Student: Which surface does this nanobody cover on its target, a NIPSNAP domain-containing protein from Levilactobacillus brevis?

Target: MIELEGFPVIQGREVVVHEWMKFLQDHQAAVIETLPAEHMRVESLFSTTINGRLYLFWYSLQSAKGADVSTSTSWVDQQHVAYWRQCIDEGQPSLKMKLENHFESTIDH

Starting nanobody: QLQLVESGGGLVQAGGSMRLSCAASRNTIRYVVGWHRQAPGKQRELVAKIDLKGTDYADSVKGRFTISRDNTKNTVYLQMNSLKVEDTAVYYCAATFKYGTKEYWGQGTQVTVSS

A model of the two together, with the target as the first chain:
Amino acid sequence: MIELEGFPVIQGREVVVHEWMKFLQDHQAAVIETLPAEHMRVESLFSTTINGRLYLFWYSLQSAKGADVSTSTSWVDQQHVAYWRQCIDEGQPSLKMKLENHFESTIDH
Amino acid sequence: QLQLVESGGGLVQAGGSMRLSCAASRNTIRYVVGWHRQAPGKQRELVAKIDLKGTDYADSVKGRFTISRDNTKNTVYLQMNSLKVEDTAVYYCAATFKYGTKEYWGQGTQVTVSS
């Protein structure tokens, strides 16, 4: 399953969003370790500005085959929650994207 | 905004079964979705939840209730079996994005279990 959703950033918190993105990059191995328990093959984060407001977009490609692995996941997820609380304007609607088409090549996998 | 609508409640005899539905206005796969209930004069309590990692249940309903998800219909279900009079309550669906703090709530559906 493929999902894409964009969330508005609180005006003035753009620097904290950059810190959040750097945190994820600096801890990439730990972030990747959280994905099998969520049946997640791919998770990608994007940012863009729409009408002067920064948005963060979560792209996910979910596998039908999940790993039934117990993981100690909470420290990365706790940092996600802490940054989310500082950065995301939950009082504003998110942008849901409709998947129109998806194509995969077998060349690289 | 994410909108949730519960349905499927009503009157049922003790020992009976009922399935509740929580229809979402969009896909909730990255949300923690929970069923809560509030009996008259009691505090609202979590009954069951589902997220990407799996399901969890209150001890009072384990083995009797099953939460499930149909992502093609944007719907979360609560299958309730072996119903007891003490299961009588208004049942609410709630959802929170997996990192978020905002809770989206439905309006509730009444379940009445008669002896």

Tutor: It covers strands bearing target E3, E5, E43 and W58, helices bearing E38, D77, H80 and W84, and a loop around E90. Numbering runs sequentially along each chain, without an antibody scheme. All structures and outcomes here are computed, not measured. Each step is compared with the reference, the best design so far.

Student: The first step changes the binder's I to V at position 29, K to R at 53 and K to I at 98. I29 touches target M1, E3 and Q62, K53 pairs with D77, and K98 with E38 and E43. Would this hurt the binder's grip?

Tutor: Yes, predicted binding weakens, and no reliable pose emerges. Losing the charge at 98 is a plausible cause.

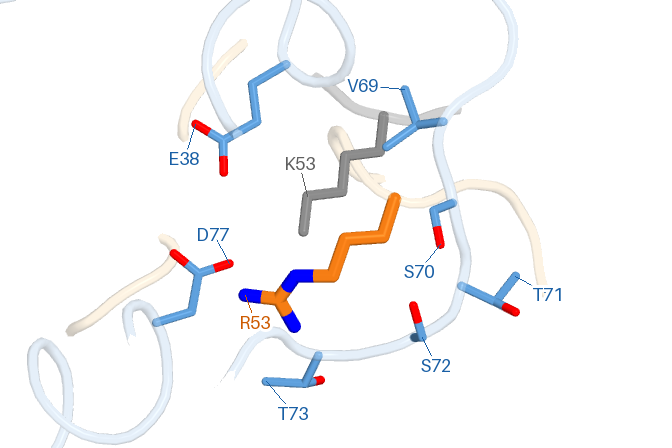
K to R at position 53 is shown near target E38 and D77, with the old side chain gray, the new orange and the target blue. These views use one predicted model apiece and draw its polar contacts as dashes; some don't hold up in repeat predictions, and the text doesn't count them.

Student: Should K to H at 53 and Y to N at 99 go into affinity maturation? K53 meets target E38 and D77, while Y99 lies against W58, H80 and W84.

Tutor: No, they seem to undermine modelled binding severely. The pose is uncertain, but a salt bridge and aromatic packing may both be lost.

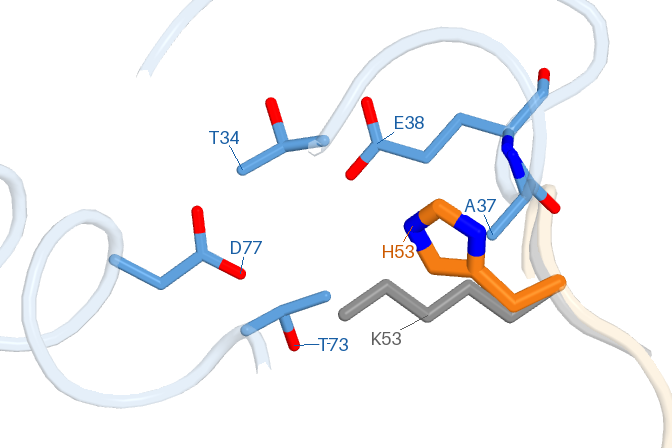
K to H at position 53 is overlaid on the reference pose near target E38 and D77.

Student: Suppose I introduce I to F at 29, in CDR1 beside target M1, E3 and Q62, and Y to W at 99, in CDR3 against those target rings. What happens?

Tutor: Predicted binding increases, making this the reference. F29 contacts target M40 and Q62, while W99 adds V81 and a backbone hydrogen bond to R85. Together these may outweigh lost links from binder K98 to target E43 and from K102's backbone to E90.

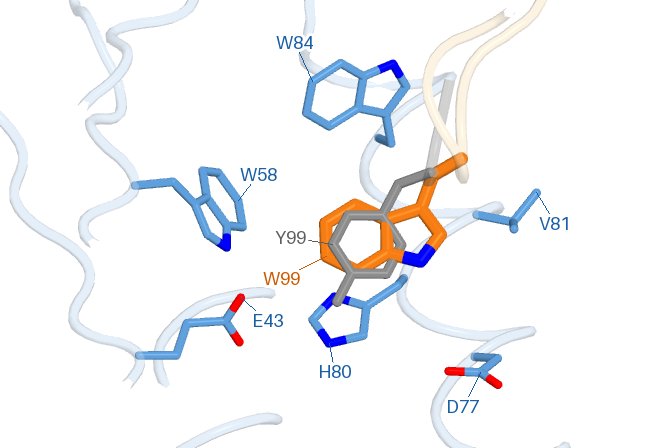
Y to W at position 99 is shown among target W58, H80, V81 and W84.

Student: Good or bad: L to A at 52, K to T at 98 and W to Y at 99? L52 and K98 contact target E38, and W99 the aromatic patch around W84.

Tutor: Very bad, by prediction, with no dependable pose. Removing both packing and charge beside E38 could explain it.

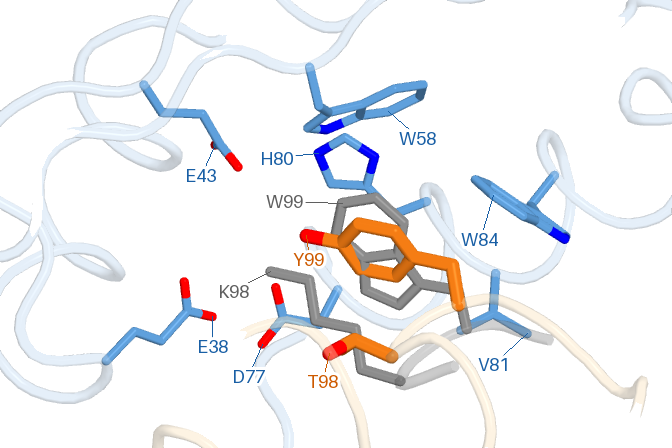
W to Y at 99 and K to T at 98 appear with target E38, E43 and W84.

Student: Would R to Y at 30 and L to R at 52 loosen the grip? R30 rests on target W58, and L52 on E38.

Tutor: Yes, predicted binding weakens greatly. The binder cannot be placed confidently, so poor fit of the new side chains is only a guess.

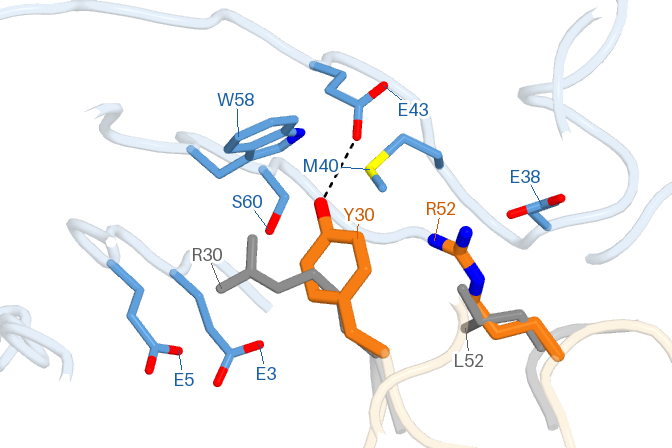
R to Y at 30 and L to R at 52 appear with target E38, M40 and W58.

Student: Should F to Y at 29 and W to Y at 99 go forward? F29 touches target M40 and Q62, and W99 the aromatic patch and R85.

Tutor: No, they seem to reduce modelled binding. Y29 trades target M40 for E3 and bonds to E38's backbone. Y99 keeps the patch but loses R85. Binder K98 and K102 regain their lost links, so the contacts give no clear explanation.

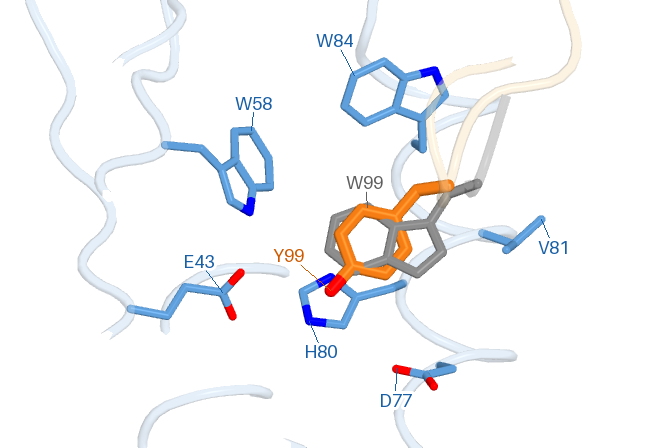
W to Y at position 99 is shown beside target W58, H80 and W84.

Student: What happens with just R to N at 30, where the arginine leans on target W58?

Tutor: Computed binding increases, and this becomes the reference. N30 hydrogen-bonds to target S60. Binder Y31 gains a bond to E5 and N71 to Q62, while K98 switches from E38 to E43 and W99 releases R85. A short polar residue probably lets CDR1 settle against the strands.

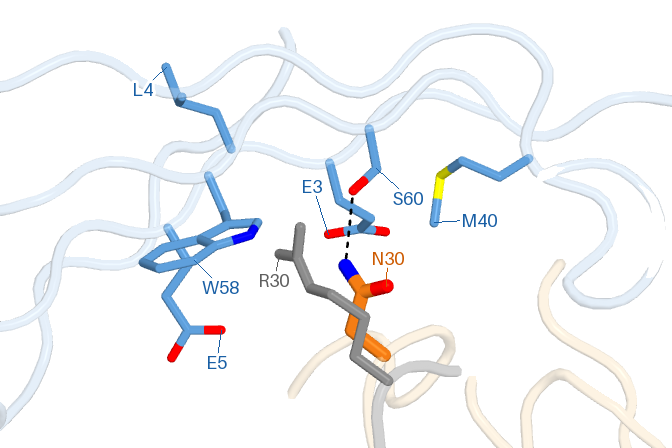
R to N at position 30 is shown near target E5, W58 and S60.

Student: Good or bad: L to W at 52, K to I at 98 and G to Y at 100? L52 touches target E38, K98 pairs with E43, and G100 grazes W84 and E90.

Tutor: Very bad in the prediction, which finds no convincing pose. Added bulk and lost charge are both suspects.

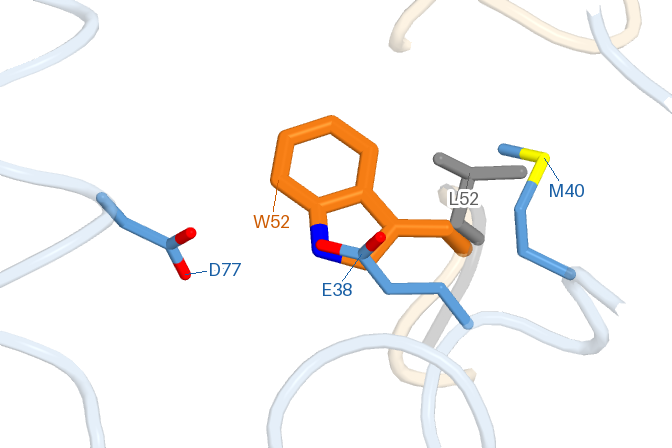
L to W at position 52 is overlaid on the reference pose near target E38, M40 and D77.

Student: Would R to D at 26, Y to N at 31 and W to L at 99 hurt? R26 contacts target E5, S94 and K96, Y31 bonds to E5, and W99 covers the aromatic patch.

Tutor: Yes, expected binding falls sharply, leaving the pose unresolved. Aspartate may repel E5, and leucine may cover the patch poorly.

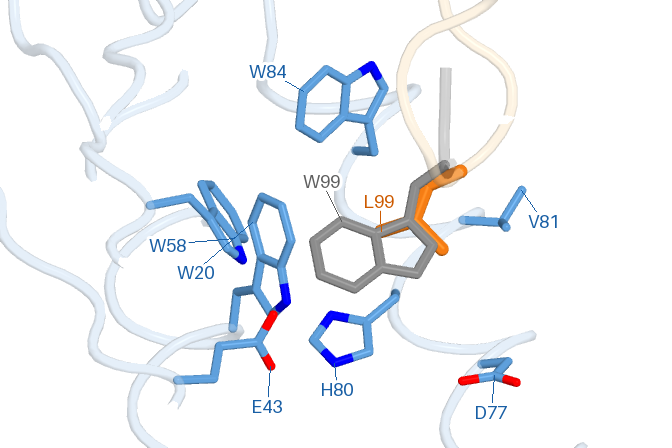
W to L at position 99 is overlaid on the reference pose among target W58, H80 and W84.

Student: Should F to D at 29 and L to D at 52 be included? F29 lies against target M40 and Q62, and L52 against E38.

Tutor: No, they seem to undermine predicted binding badly. No pose is trustworthy, but new carboxylates near target E3 and E38 would probably be repelled.

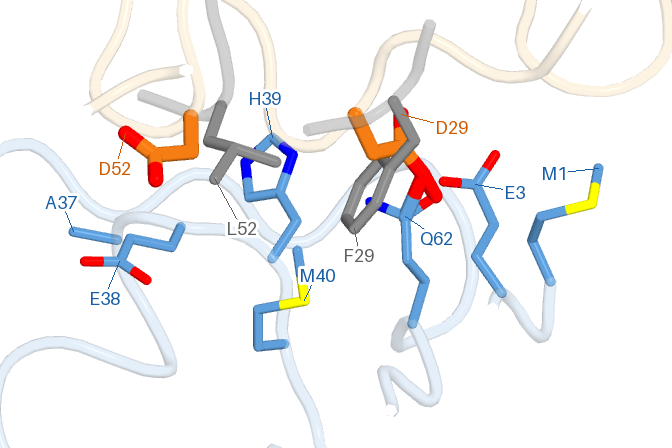
F to D at 29 and L to D at 52 appear with target E3, E38 and M40.

Student: Say I introduce K to T at 98, which pairs with target E43, and W to Y at 99, on the aromatic patch. What follows?

Tutor: Predicted binding decreases steeply, without a settled pose. Tyrosine kept its packing in the sixth step, so suspicion falls mainly on losing the lysine.

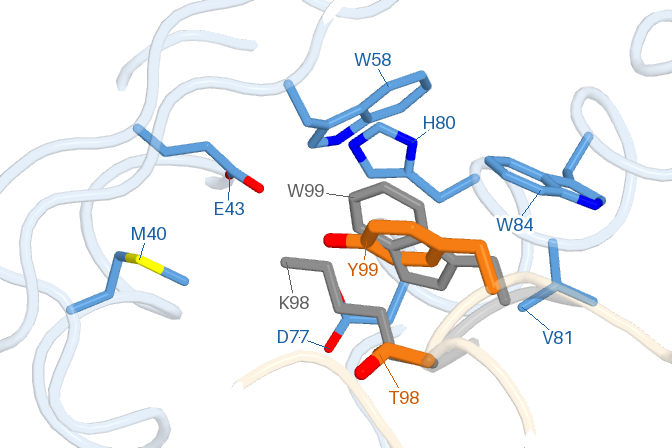
W to Y at 99 and K to T at 98 appear with target E43, W58 and W84.

Student: Good or bad: N to F at 30, which bonds to target S60, and L to R at 52, which touches E38?

Tutor: Very bad, as modelled. F30 merely rests against S60, and binder Y31 loses its bond to target E5. R52 forms a salt bridge with E38, but that apparently cannot offset the lost hydrogen bonds.

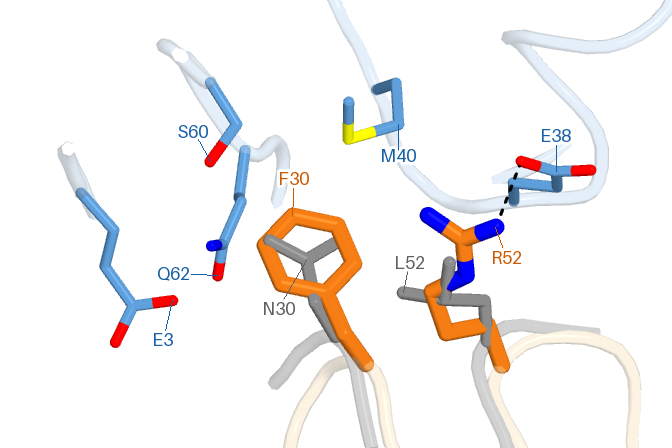
L to R at 52 and N to F at 30 appear with target E38 and S60.

Student: Would F to Y at 29, K to R at 53 and W to Y at 99 hurt? F29 meets target M40 and Q62, K53 meets E38 and D77, and W99 the patch.

Tutor: No, predicted binding holds about steady, and the reference stays. Y29 bonds to the backbone of target E38 and H39, R53 adds links to E38, T71 and T73, and Y99 keeps the patch. The new polar contacts may only repay the cost of shedding water.

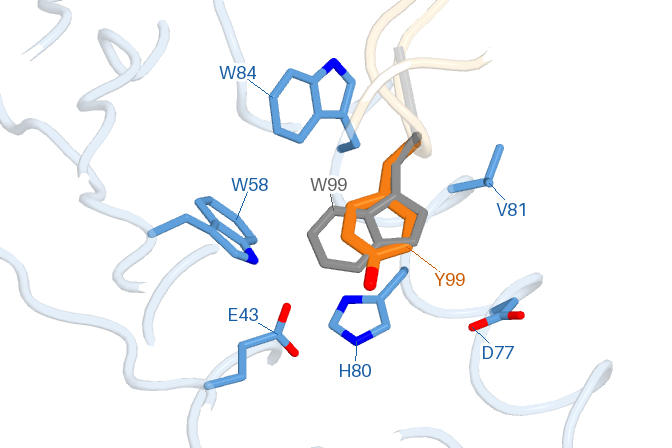
W to Y at position 99 is shown with target W58, V81 and W84.

Student: Should R to W at 26, F to S at 29 and W to Y at 99 go forward? R26 contacts target E5, S94 and K96, F29 touches M40 and Q62, and W99 the patch.

Tutor: Yes, they seem to boost modelled binding, and the variant becomes the reference. W26 lies against target K96, S29 and its neighbour N30 hydrogen-bond to E3 and Q62, and Y99 holds the patch. A better-seated CDR1 may be responsible, though no substitution is isolated.

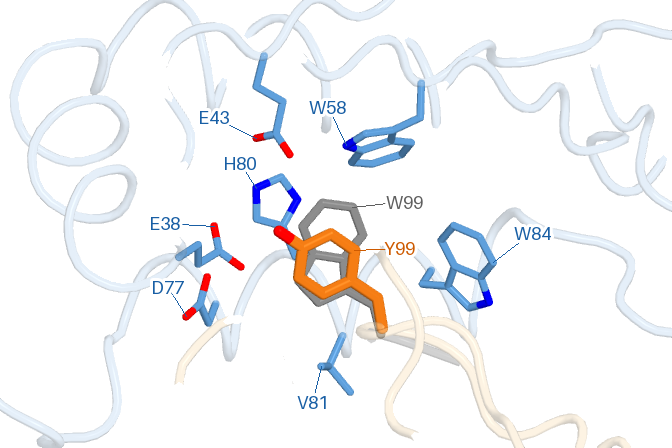
W to Y at position 99 is shown near target E43, W58 and H80.

Student: What happens with N to M at 27, which touches target E3, and T to S at 101, which hydrogen-bonds to E90?

Tutor: Predicted binding increases, so both join the reference. M27 only brushes E3, and S101 preserves the E90 bonds. Binder W26 now reaches target E5, and T28 and the S29 backbone engage E3, while N30 releases E3 and Q62. The benefit may come indirectly, from loop adjustment.

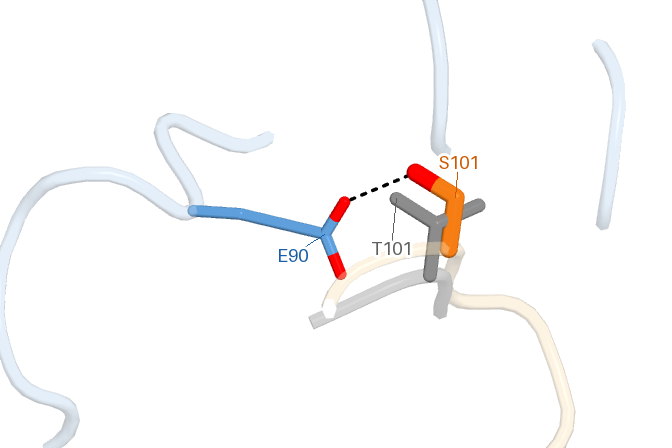
T to S at position 101 is shown beside target E90.

Student: Good or bad: W to R at 26, F to V at 97 and K to R at 98? W26 touches target E5 and K96, F97 touches F7, W58 and W84, and K98 pairs with E38 and E43.

Tutor: Neither, by prediction, so the reference stands. R26 contacts target P93, S94 and K96, V97 retains F7 and W84, and R98 keeps the salt bridges. Gains in CDR1 may balance contacts lost at target W58, S60 and D77.

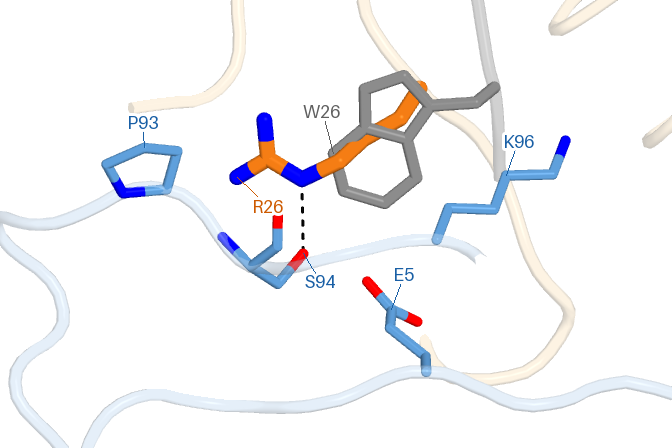
W to R at position 26 is shown with target E5, P93, S94 and K96.

Student: Would G to Y at 100 alone hurt the grip? The glycine hardly reaches target W84 and E90.

Tutor: Yes, predicted binding weakens greatly. Y100 meets target H80, V81 and W84, but binder Y99 loses V81, K53 loses D77 and W26 loses E5. The ring probably crowds the interface, or the loop needs glycine's flexibility.

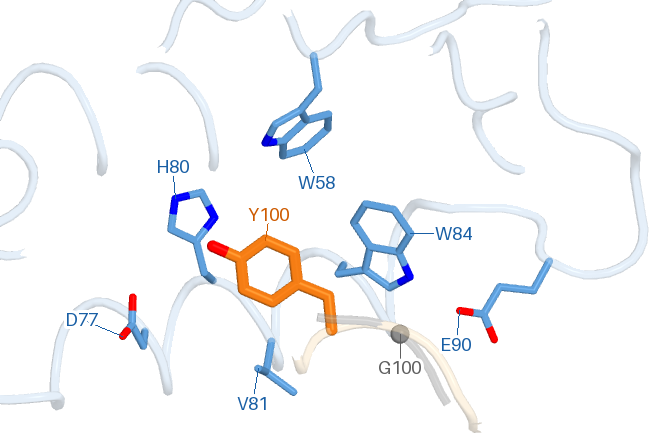
G to Y at position 100 is shown near target H80, V81 and W84.

Student: Should W to R at 26, N to R at 30 and L to S at 52 go in? W26 contacts target E5 and K96, N30 bonds to S60, and L52 meets E38 and H39.

Tutor: No, they seem to cut modelled binding drastically. R26 pairs with target E5 and R30 with E43, but S52 scarcely makes contact. Losing leucine's packing and the short residue at 30 likely outweighs those salt bridges.

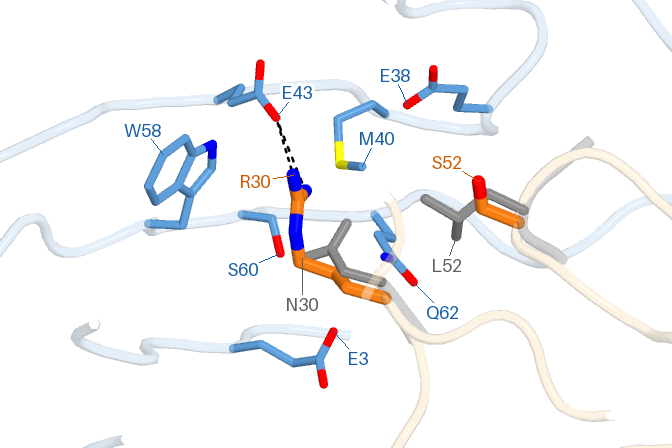
N to R at 30 and L to S at 52 appear with target E38, E43 and S60.

Student: Which design ranks best overall?

Tutor: The one with W26, M27, S29, N30 and S101, and tyrosine again at 99. Its predicted binding is far better than the start's, with moderate confidence in the interface.

Final nanobody: QLQLVESGGGLVQAGGSMRLSCAASWMTSNYVVGWHRQAPGKQRELVAKIDLKGTDYADSVKGRFTISRDNTKNTVYLQMNSLKVEDTAVYYCAATFKYGSKEYWGQGTQVTVSS

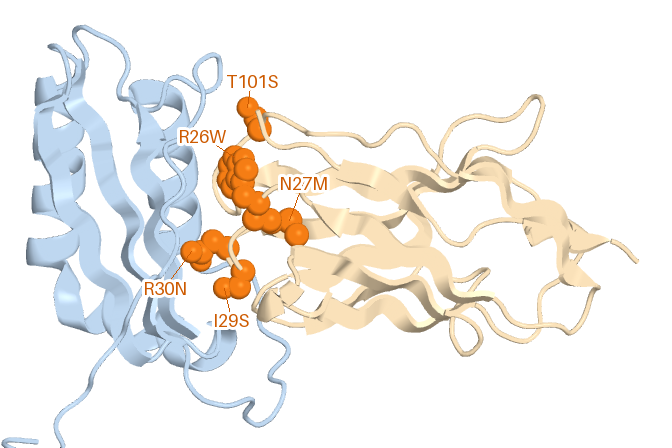
The final complex shows the target in pale blue and the binder in pale orange, with side chains that differ from the start as orange spheres.

Student: So what does this target want from a binder?

Tutor: In CDR3, the predictions favor tyrosine or tryptophan at 99 against target W58, H80, V81 and W84, supported by a hydrophobic residue at 97. They also favor a positive charge at 98 for target E38 and E43, glycine at 100, and a small hydroxyl residue at 101 for target E90.

In CDR2, they favor leucine at 52 against target E38 and a positive residue at 53 near D77. In CDR1, asparagine at 30 suits target S60, Y31 bonds to E5, and either tryptophan or arginine at 26 can lie against K96. Position 29 accepts a ring, though the best design uses serine to reach target E3 and Q62.

They disfavor tyrosine at 100, bulk at 30, new acidic residues facing this acidic surface, an uncharged 98, a nonaromatic 99 and replacing L52. Only the preferences for glycine over tyrosine at 100 and asparagine over arginine at 30 rest on single substitutions; the others are inferred from combined changes.